# Reshaping an antibody against an Arm DNA-binding domain

The starting design is an antibody Fv that sits across loops and short helical stretches of an Arm DNA-binding domain-containing protein from Bacteroides.

Target sequence: MISSVQCNFANKKELIMNELKVTFYLKKNEERADGTMPILGRIRIGKSMVQFSTKVYTIPSLWDVKSGRAVGKSKPAAATNKELDRISLDIHSACKD

Starting design: VH: QVQLQQSGAELVRPGTSVKISCKASGYTFTSYYIGWVKQRPGHGLEWIGDIHVASGYTNYNEKFKGKATLTADTSSSTAYMQLSSLTSEDSAVYFCATAINGRNYWGQGTTLTVSS VL: DIQMTQSSSSFSVSLGDRTTITCKASEDVGPFVAWFQQKPGNAPRLLISGASTLQTGVPSRFSGSGSGKDYTLSITSLQTEDVATYYCQQVAQLPLTFGGGTKLEIK

Backbone model:
Amino acid sequence: MISSVQCNFANKKELIMNELKVTFYLKKNEERADGTMPILGRIRIGKSMVQFSTKVYTIPSLWDVKSGRAVGKSKPAAATNKELDRISLDIHSACKD
Amino acid sequence: QVQLQQSGAELVRPGTSVKISCKASGYTFTSYYIGWVKQRPGHGLEWIGDIHVASGYTNYNEKFKGKATLTADTSSSTAYMQLSSLTSEDSAVYFCATAINGRNYWGQGTTLTVSS
Amino acid sequence: DIQMTQSSSSFSVSLGDRTTITCKASEDVGPFVAWFQQKPGNAPRLLISGASTLQTGVPSRFSGSGSGKDYTLSITSLQTEDVATYYCQQVAQLPLTFGGGTKLEIK
């Protein structure tokens, strides 16, 4: 639904009073035909929460659930983490003005 | 008993369009992607694209943008691929495929022959 | 695009022998490699995912290995039903790409 994430799901008082959290996780029941799985993002501000597609795909063996990041030093792992870091930075910028 | 049943062979003329179907059964259709692959003799396998059938979200190989259009009908659990402006280069076997819980399933293939 | 190169287009192998099929990626694809078997008239069959994970129902004489750019499919004790064409595939980035295939034949 959201191609560019906006923080209008939370009012300004919620943004001021609450920590913004961005986390990432695998949606295993939306496996692609090649066996890769989409990474979804979750934005939480207090009680308000929205989910969105990152358009990034990975496999469970490359994914660390606790960190919400790809593991290892391979080029695909680095590329995944670079994109997730970029998305997180964009969201923090958008929500602070 | 996951099954992908594709529509039958097609013999068509250049410049026309064709729509190949891929009917899914034995699993929750709306939870997974359907991918499409082209196979020409002597050219191996080419990935065309995929579709998330519940949302209609698609990814295309750039080579097939403008040639292939992927759609899905959730009410009939059927994915479709339309190929437009057909040429002899489009003559191939086309497969649909999905992955479910780490297992990979393919349709039987649909042979398309484009002949003048 | 990432190219997947299978250096041999065909092998002739004796029944019961070990054979190894190789696949080289044009860049590091990590564990994002699959191996398929295809017999004439049939759809491809997934044998190995994640470079080394054997699929359910695939005989244990098949195995996969590799990292970085270099990947192998091994078949120990070759059987008559293993006569087929074998393809590698990278799934690390779009577009997904296959190797050109390696046909196994019996001497």

Antibody residues carry H: or L: for the heavy or light chain, and target residues have no prefix. Numbering runs sequentially along each chain.

The heavy chain meets the target loop running from Asn29 to Thr36. H:Tyr33 lies against Glu30, Arg32 and Tyr57, H:Asp50 forms a salt bridge with Arg32, and H:His52 hydrogen-bonds to Glu30. CDR-H3 adds hydrogen bonds to Glu31 and Ala33. In the light chain, L:Pro31 and L:Phe32 cover the hydrophobic Ile59 and Leu62, while L:Glu27 pairs with Lys75.

All structures and binding effects here are computed and would need confirming by experiment.

## Design 1: H:Ala97→Tyr

The swap H:Ala97→Tyr is predicted to weaken binding sharply relative to the start. The alanine sits at the base of CDR-H3, just grazing target Ala33. The variant cannot be placed reliably, so the cause is uncertain, but there may be no room for a ring here.

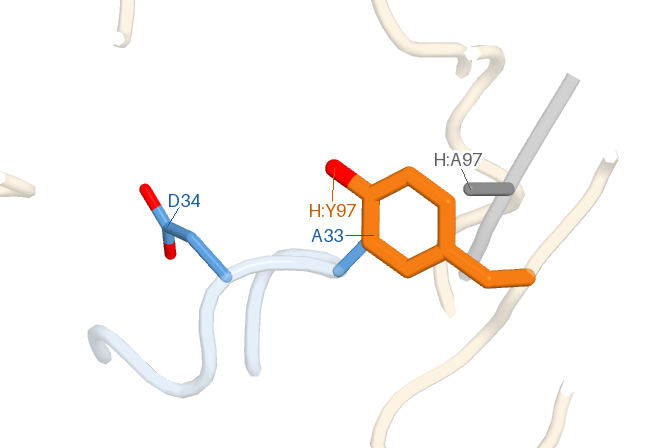
H:Ala97→Tyr near target Ala33 and Asp34, with the old side chain gray, the new one orange and target residues blue. Dashes in these pictures mark polar contacts in a single prediction; the description keeps to bonds found in a majority of the models.

## Design 2: H:Tyr33→Gln / H:Ile100→Leu / L:Leu94→Tyr

With H:Tyr33→Gln / H:Ile100→Leu / L:Leu94→Tyr, predicted affinity falls below that of the start. Originally, H:Tyr33 nestles among target Glu30, Arg32 and Tyr57, H:Ile100 brushes Glu31, and L:Leu94 leans on Arg32. Losing the central ring is a plausible cause, but the new arrangement is unclear and any of these swaps could contribute.

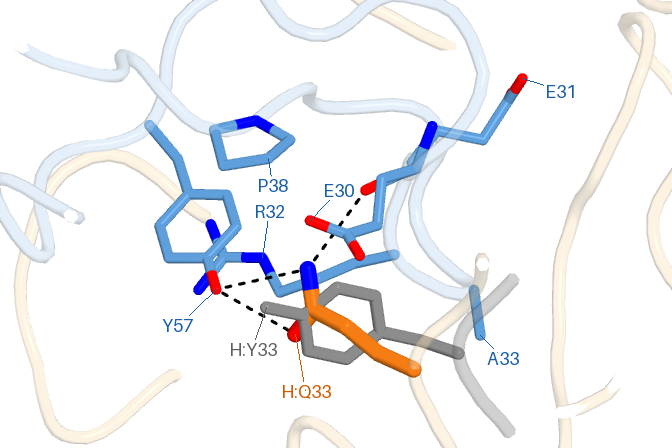
H:Tyr33→Gln among target Glu30, Glu31, Arg32, Ala33, Pro38 and Tyr57.

## Design 3: H:Ala54→Gly

The H:Ala54→Gly design is expected to be a much weaker binder than the start. This CDR-H2 alanine has no lasting contact with the target, and the variant has no dependable pose, so contacts do not explain the loss. Glycine might loosen the loop that presents H:His52.

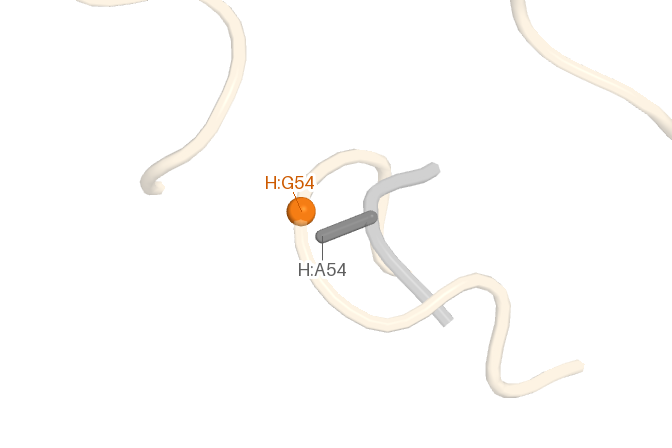
H:Ala54→Gly, with no target residue near enough to draw.

## Design 4: H:Tyr33→Arg

H:Tyr33→Arg, again made on the starting design, is predicted to diminish binding greatly. The CDR-H1 tyrosine offers a broad packing surface and a hydrogen bond to target Tyr57. Where arginine would settle is unresolved, but it is probably a poor substitute for the ring, and target Arg32 may repel it.

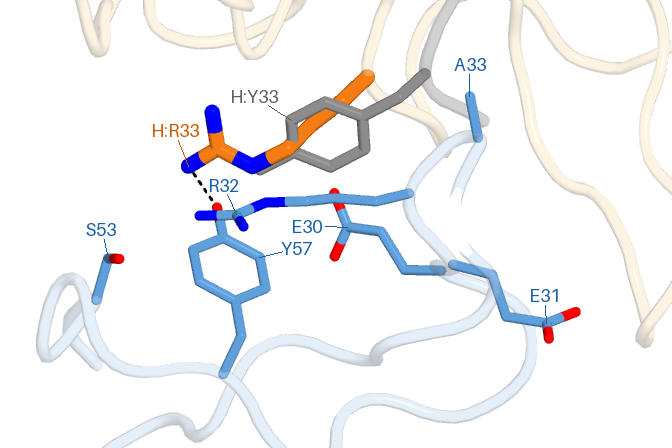
H:Tyr33→Arg with target Glu30, Glu31, Arg32, Ala33, Ser53 and Tyr57.

## Design 5: H:Gly35→Thr / H:Ala97→Asp / H:Thr98→Val

Predicted affinity falls steeply from the start with H:Gly35→Thr / H:Ala97→Asp / H:Thr98→Val. Each original residue lightly touches target Ala33, and the variant yields no trustworthy complex. Crowding around Ala33 would fit both this result and the earlier tyrosine at H:97, though no single swap can be blamed.

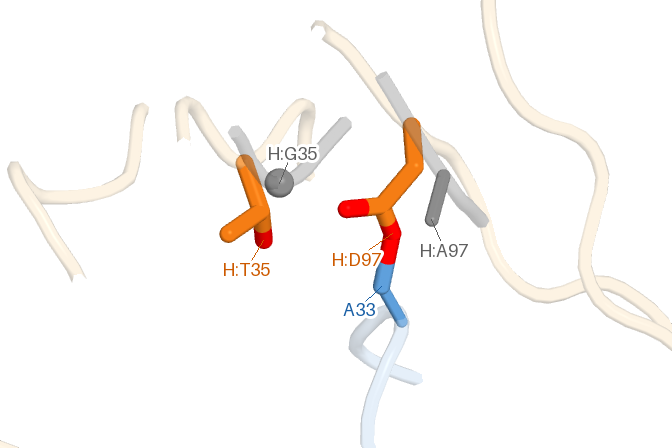
H:Gly35→Thr / H:Ala97→Asp beside target Ala33.

## Design 6: H:His52→Tyr

H:His52→Tyr is predicted to weaken binding severely, leaving the start as the best design so far. The CDR-H2 histidine rests against target Glu30 and hydrogen-bonds to it. The longer tyrosine may be unable to reproduce that geometry, although its placement is too uncertain to tell.

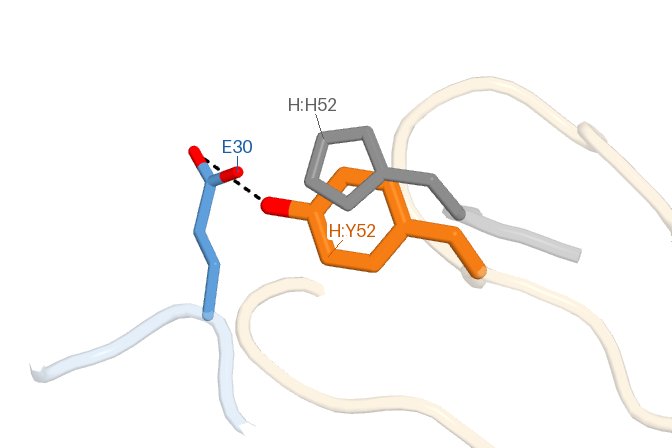
H:His52→Tyr next to target Glu30.

## Design 7: H:Asn104→Ser

H:Asn104→Ser is predicted to strengthen binding, making this the best design so far. The CDR-H3 asparagine hydrogen-bonds to the backbone of target Ala33, whereas serine makes no consistent contact. L:Leu96 also loses its packing against Asp34. In exchange, H:Asn59 gains a hydrogen bond to target Tyr57, and the L:Gly30 backbone gains one to Ser74. The smaller residue may let the antibody settle differently.

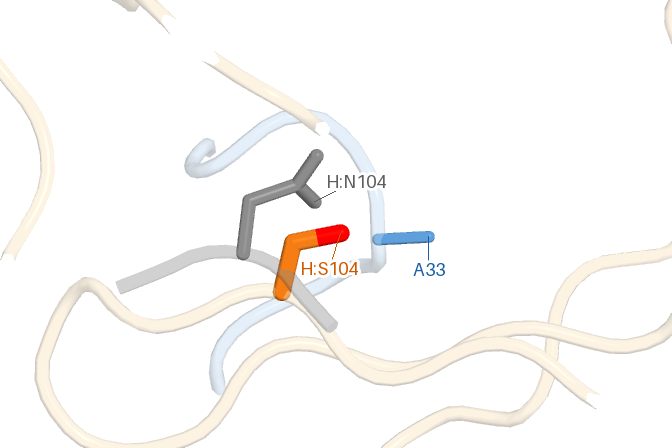
H:Asn104→Ser near target Ala33.

## Design 8: H:Ile100→Lys

When H:Ile100→Lys is added to design 7, predicted affinity rises sharply, and the swap is kept. Both residues only skim target Glu31, and H:Ala99 loses its packing against Ala33, so direct contacts do not account for the gain. The lysine may supply longer-range attraction to this acidic loop, which needs no fixed salt bridge.

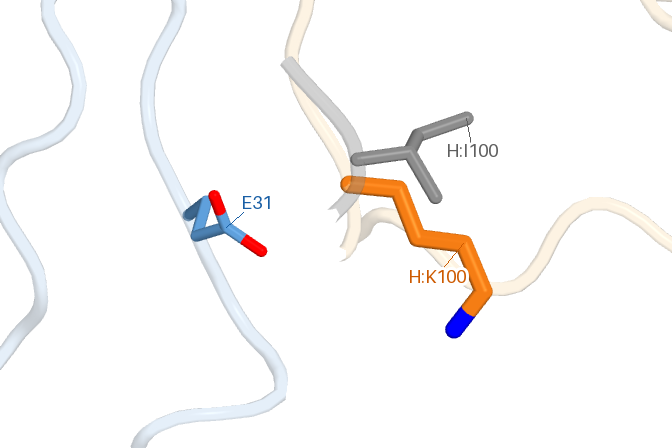
H:Ile100→Lys beside target Glu31.

## Design 9: L:Gln89→Arg

L:Gln89→Arg is expected to give a far weaker binder than design 8. The CDR-L3 glutamine hardly reaches target Asp34, while arginine presses against it and hydrogen-bonds to its backbone. Some packing is gained elsewhere too, but H:Asp50 loses its salt bridge to Arg32, and H:Tyr33 no longer lies against target Pro38 and Tyr57. The new contacts seem to cost more valuable ones.

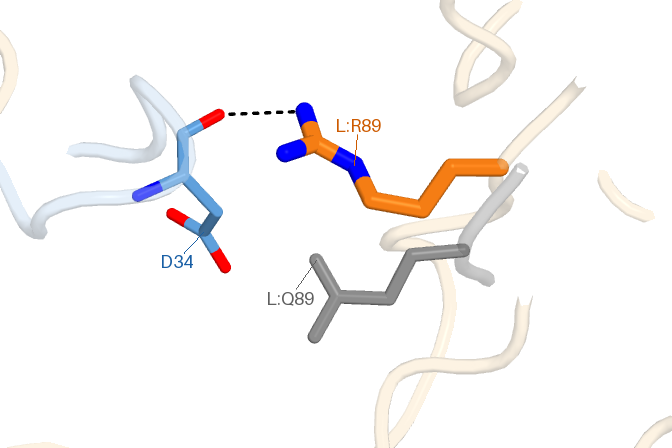
L:Gln89→Arg next to target Asp34.

## Design 10: H:Thr98→Val / H:Asn101→Arg / L:Asp28→Tyr

Together, H:Thr98→Val / H:Asn101→Arg / L:Asp28→Tyr are predicted to diminish binding greatly compared with design 8. There, H:Thr98 grazes target Glu31 and Ala33, and the H:Asn101 backbone hydrogen-bonds to Glu31. L:Asp28 sits against Ser74 and Lys75, bonding to the latter's backbone. Removing an acid beside that lysine could hurt, but the variant has no reliable pose and the effects cannot be separated.

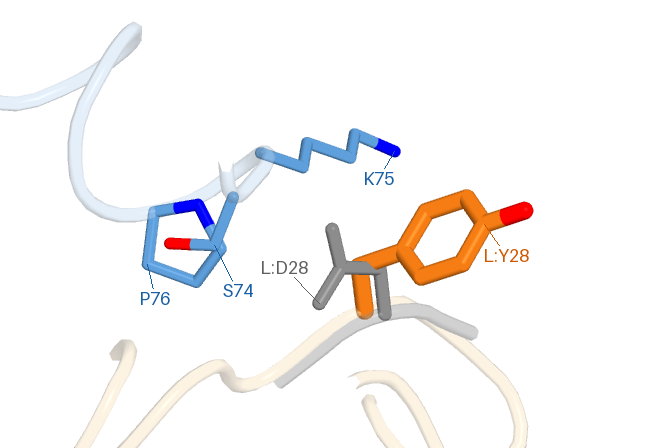
L:Asp28→Tyr near target Ser74, Lys75 and Pro76, with the variant laid onto the earlier design's pose.

## Design 11: L:Val29→Leu

L:Val29→Leu leaves predicted affinity about level, so design 8 remains the best design so far. Either side chain at this CDR-L1 position makes only glancing contact with target Pro76. The extra carbon appears to be tolerated without adding useful packing.

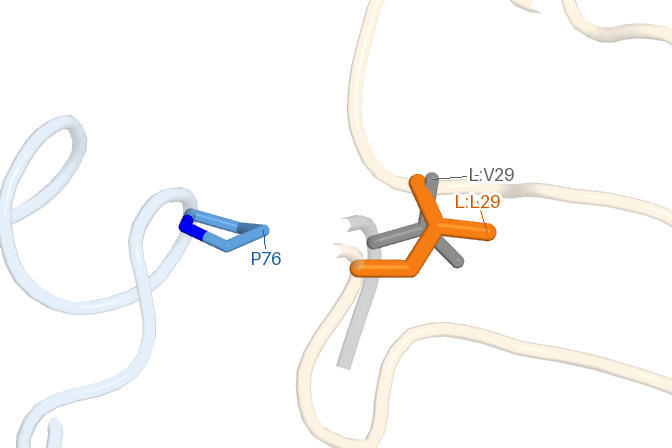
L:Val29→Leu near target Pro76.

## Design 12: H:Thr30→Lys / H:Ser31→Gln / H:Tyr32→Asn

With H:Thr30→Lys / H:Ser31→Gln / H:Tyr32→Asn, predicted binding is much the same as for design 8, and the swaps are not kept. H:30 stays off the target, while H:31 and H:32 only brush the target's Asn29 to Glu31 stretch, before and after. H:Tyr33 gains a backbone hydrogen bond with Glu31, to no evident net benefit. This edge of CDR-H1 seems permissive.

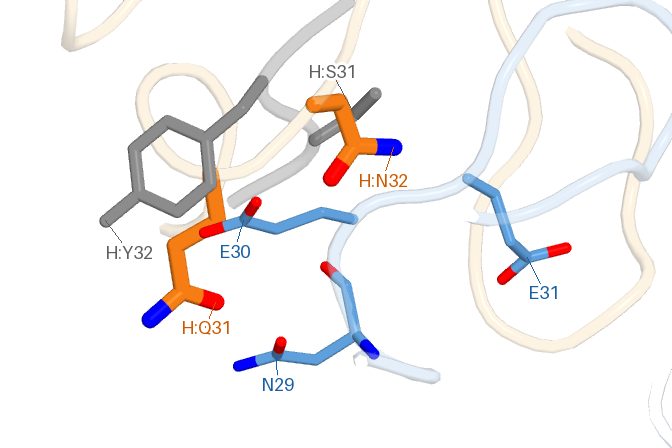
H:Ser31→Gln / H:Tyr32→Asn alongside target Asn29, Glu30 and Glu31.

## Design 13: H:Val53→Met / H:Ala99→Gly / L:Phe32→Leu

The combination H:Val53→Met / H:Ala99→Gly / L:Phe32→Leu is predicted to boost binding over design 8, and all three swaps carry forward. H:53 has no persistent target contact either way, and H:99 keeps its light touch on Glu31, Arg32 and Ala33. At L:32, phenylalanine covers target Thr58, Leu62 and Pro76, whereas leucine meets Ile59 and Leu62. A branched side chain may suit that aliphatic patch, but the credit belongs to the set.

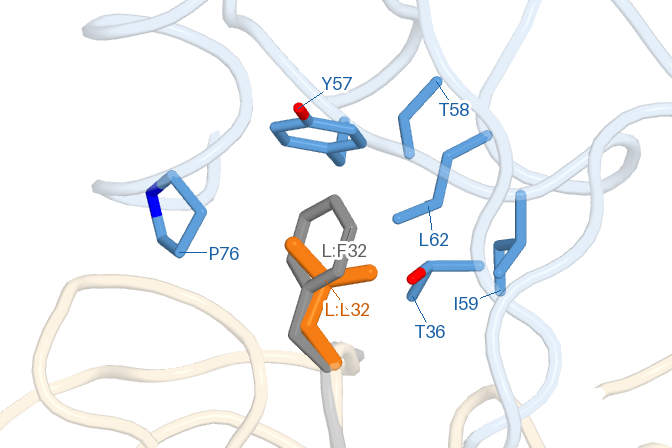
L:Phe32→Leu among target Thr36, Tyr57, Thr58, Ile59, Leu62 and Pro76.

## Design 14: H:Gly102→Lys

Predicted affinity holds roughly steady with H:Gly102→Lys, so design 13 stays the best design so far. This CDR-H3 position hydrogen-bonds to target Glu31 through its backbone, which lysine does as well. Extra positive charge near the acidic loop apparently does not help at every position.

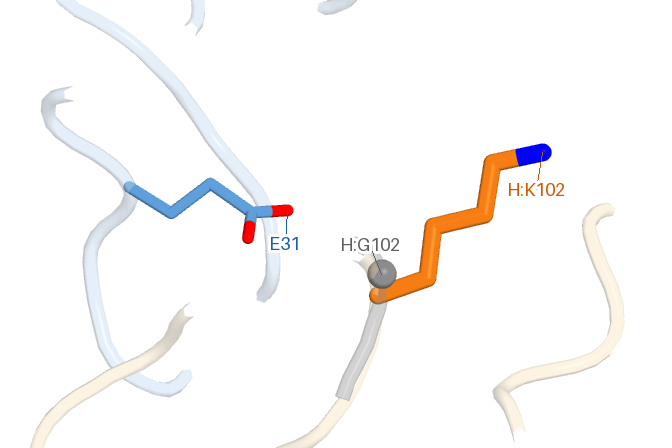
H:Gly102→Lys beside target Glu31.

## Design 15: H:Asn101→Asp

The H:Asn101→Asp design is expected to bind about as well as design 13, and it is not carried forward. The backbone hydrogen bond to target Glu31 survives, although aspartate brings a like charge close to that glutamate. As at H:102, the main chain seems to do the work.

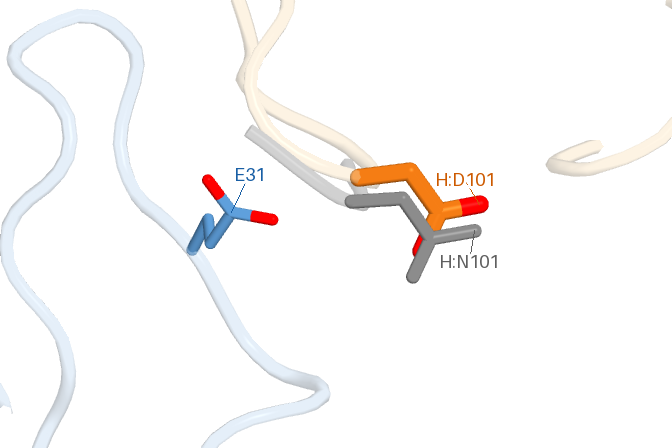
H:Asn101→Asp next to target Glu31.

## Design 16: H:Gly99→Glu

H:Gly99→Glu is predicted to weaken binding drastically relative to design 13. Glycine lies just within reach of target Glu31, Arg32 and Ala33, while glutamate keeps no stable contact. Since alanine and glycine are both accommodated here, the likely problem is bulk, negative charge facing an acidic loop, or both.

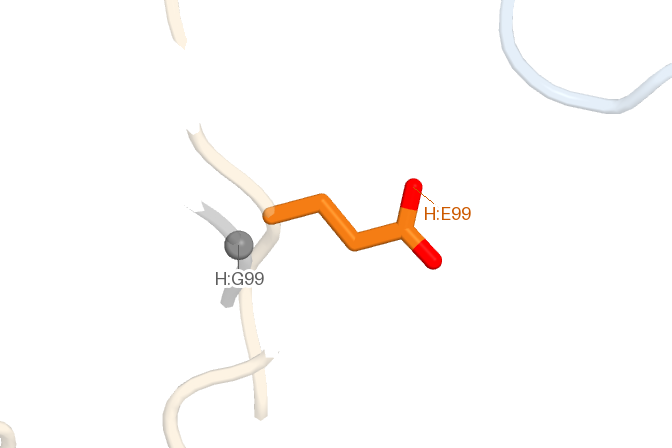
H:Gly99→Glu, with the old binder laid onto the new pose and no target residue close enough to draw.

## The resulting antibody

Design 13 is the best overall and is expected to be a much stronger binder than the start, with a confidently modelled interface. It carries H:Val53→Met / H:Ala99→Gly / H:Ile100→Lys / H:Asn104→Ser / L:Phe32→Leu.

Final design: VH: QVQLQQSGAELVRPGTSVKISCKASGYTFTSYYIGWVKQRPGHGLEWIGDIHMASGYTNYNEKFKGKATLTADTSSSTAYMQLSSLTSEDSAVYFCATGKNGRSYWGQGTTLTVSS VL: DIQMTQSSSSFSVSLGDRTTITCKASEDVGPLVAWFQQKPGNAPRLLISGASTLQTGVPSRFSGSGSGKDYTLSITSLQTEDVATYYCQQVAQLPLTFGGGTKLEIK

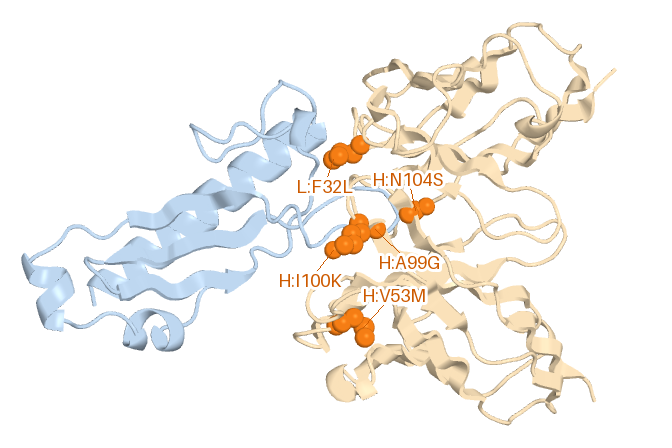
The whole final complex, with the target pale blue, the binder pale orange and side chains that differ from the start as orange spheres.

## What this target wants from a binder

The predictions favor preserving the heavy chain's hold on target Glu30, Arg32 and Tyr57. That means tyrosine at H:33 for packing and hydrogen bonding, histidine at H:52 facing Glu30, and an acid at H:50 paired with Arg32, supported by H:Asn59 bonding to target Tyr57.

In CDR-H3, they favor lysine at H:100, serine at H:104, and small residues at H:97 and H:99. H:101 and H:102 hold Glu31 through their backbones and allow some side-chain variety.

In the modelled light chain, acidic L:Glu27 and L:Asp28 meet target Lys75, while hydrophobic L:Pro31 and L:Leu32 cover the Ile59 and Leu62 patch. L:Val91 packs against Asp34 and Thr36. None of these positions is tested alone, so their preferences are less certain.

The predictions argue against bulk near target Ala33, glutamate at H:99, glycine at H:54 and arginine at L:89. Above all, they favor keeping the central tyrosine packing and the Arg32 salt bridge over adding contacts that disturb them.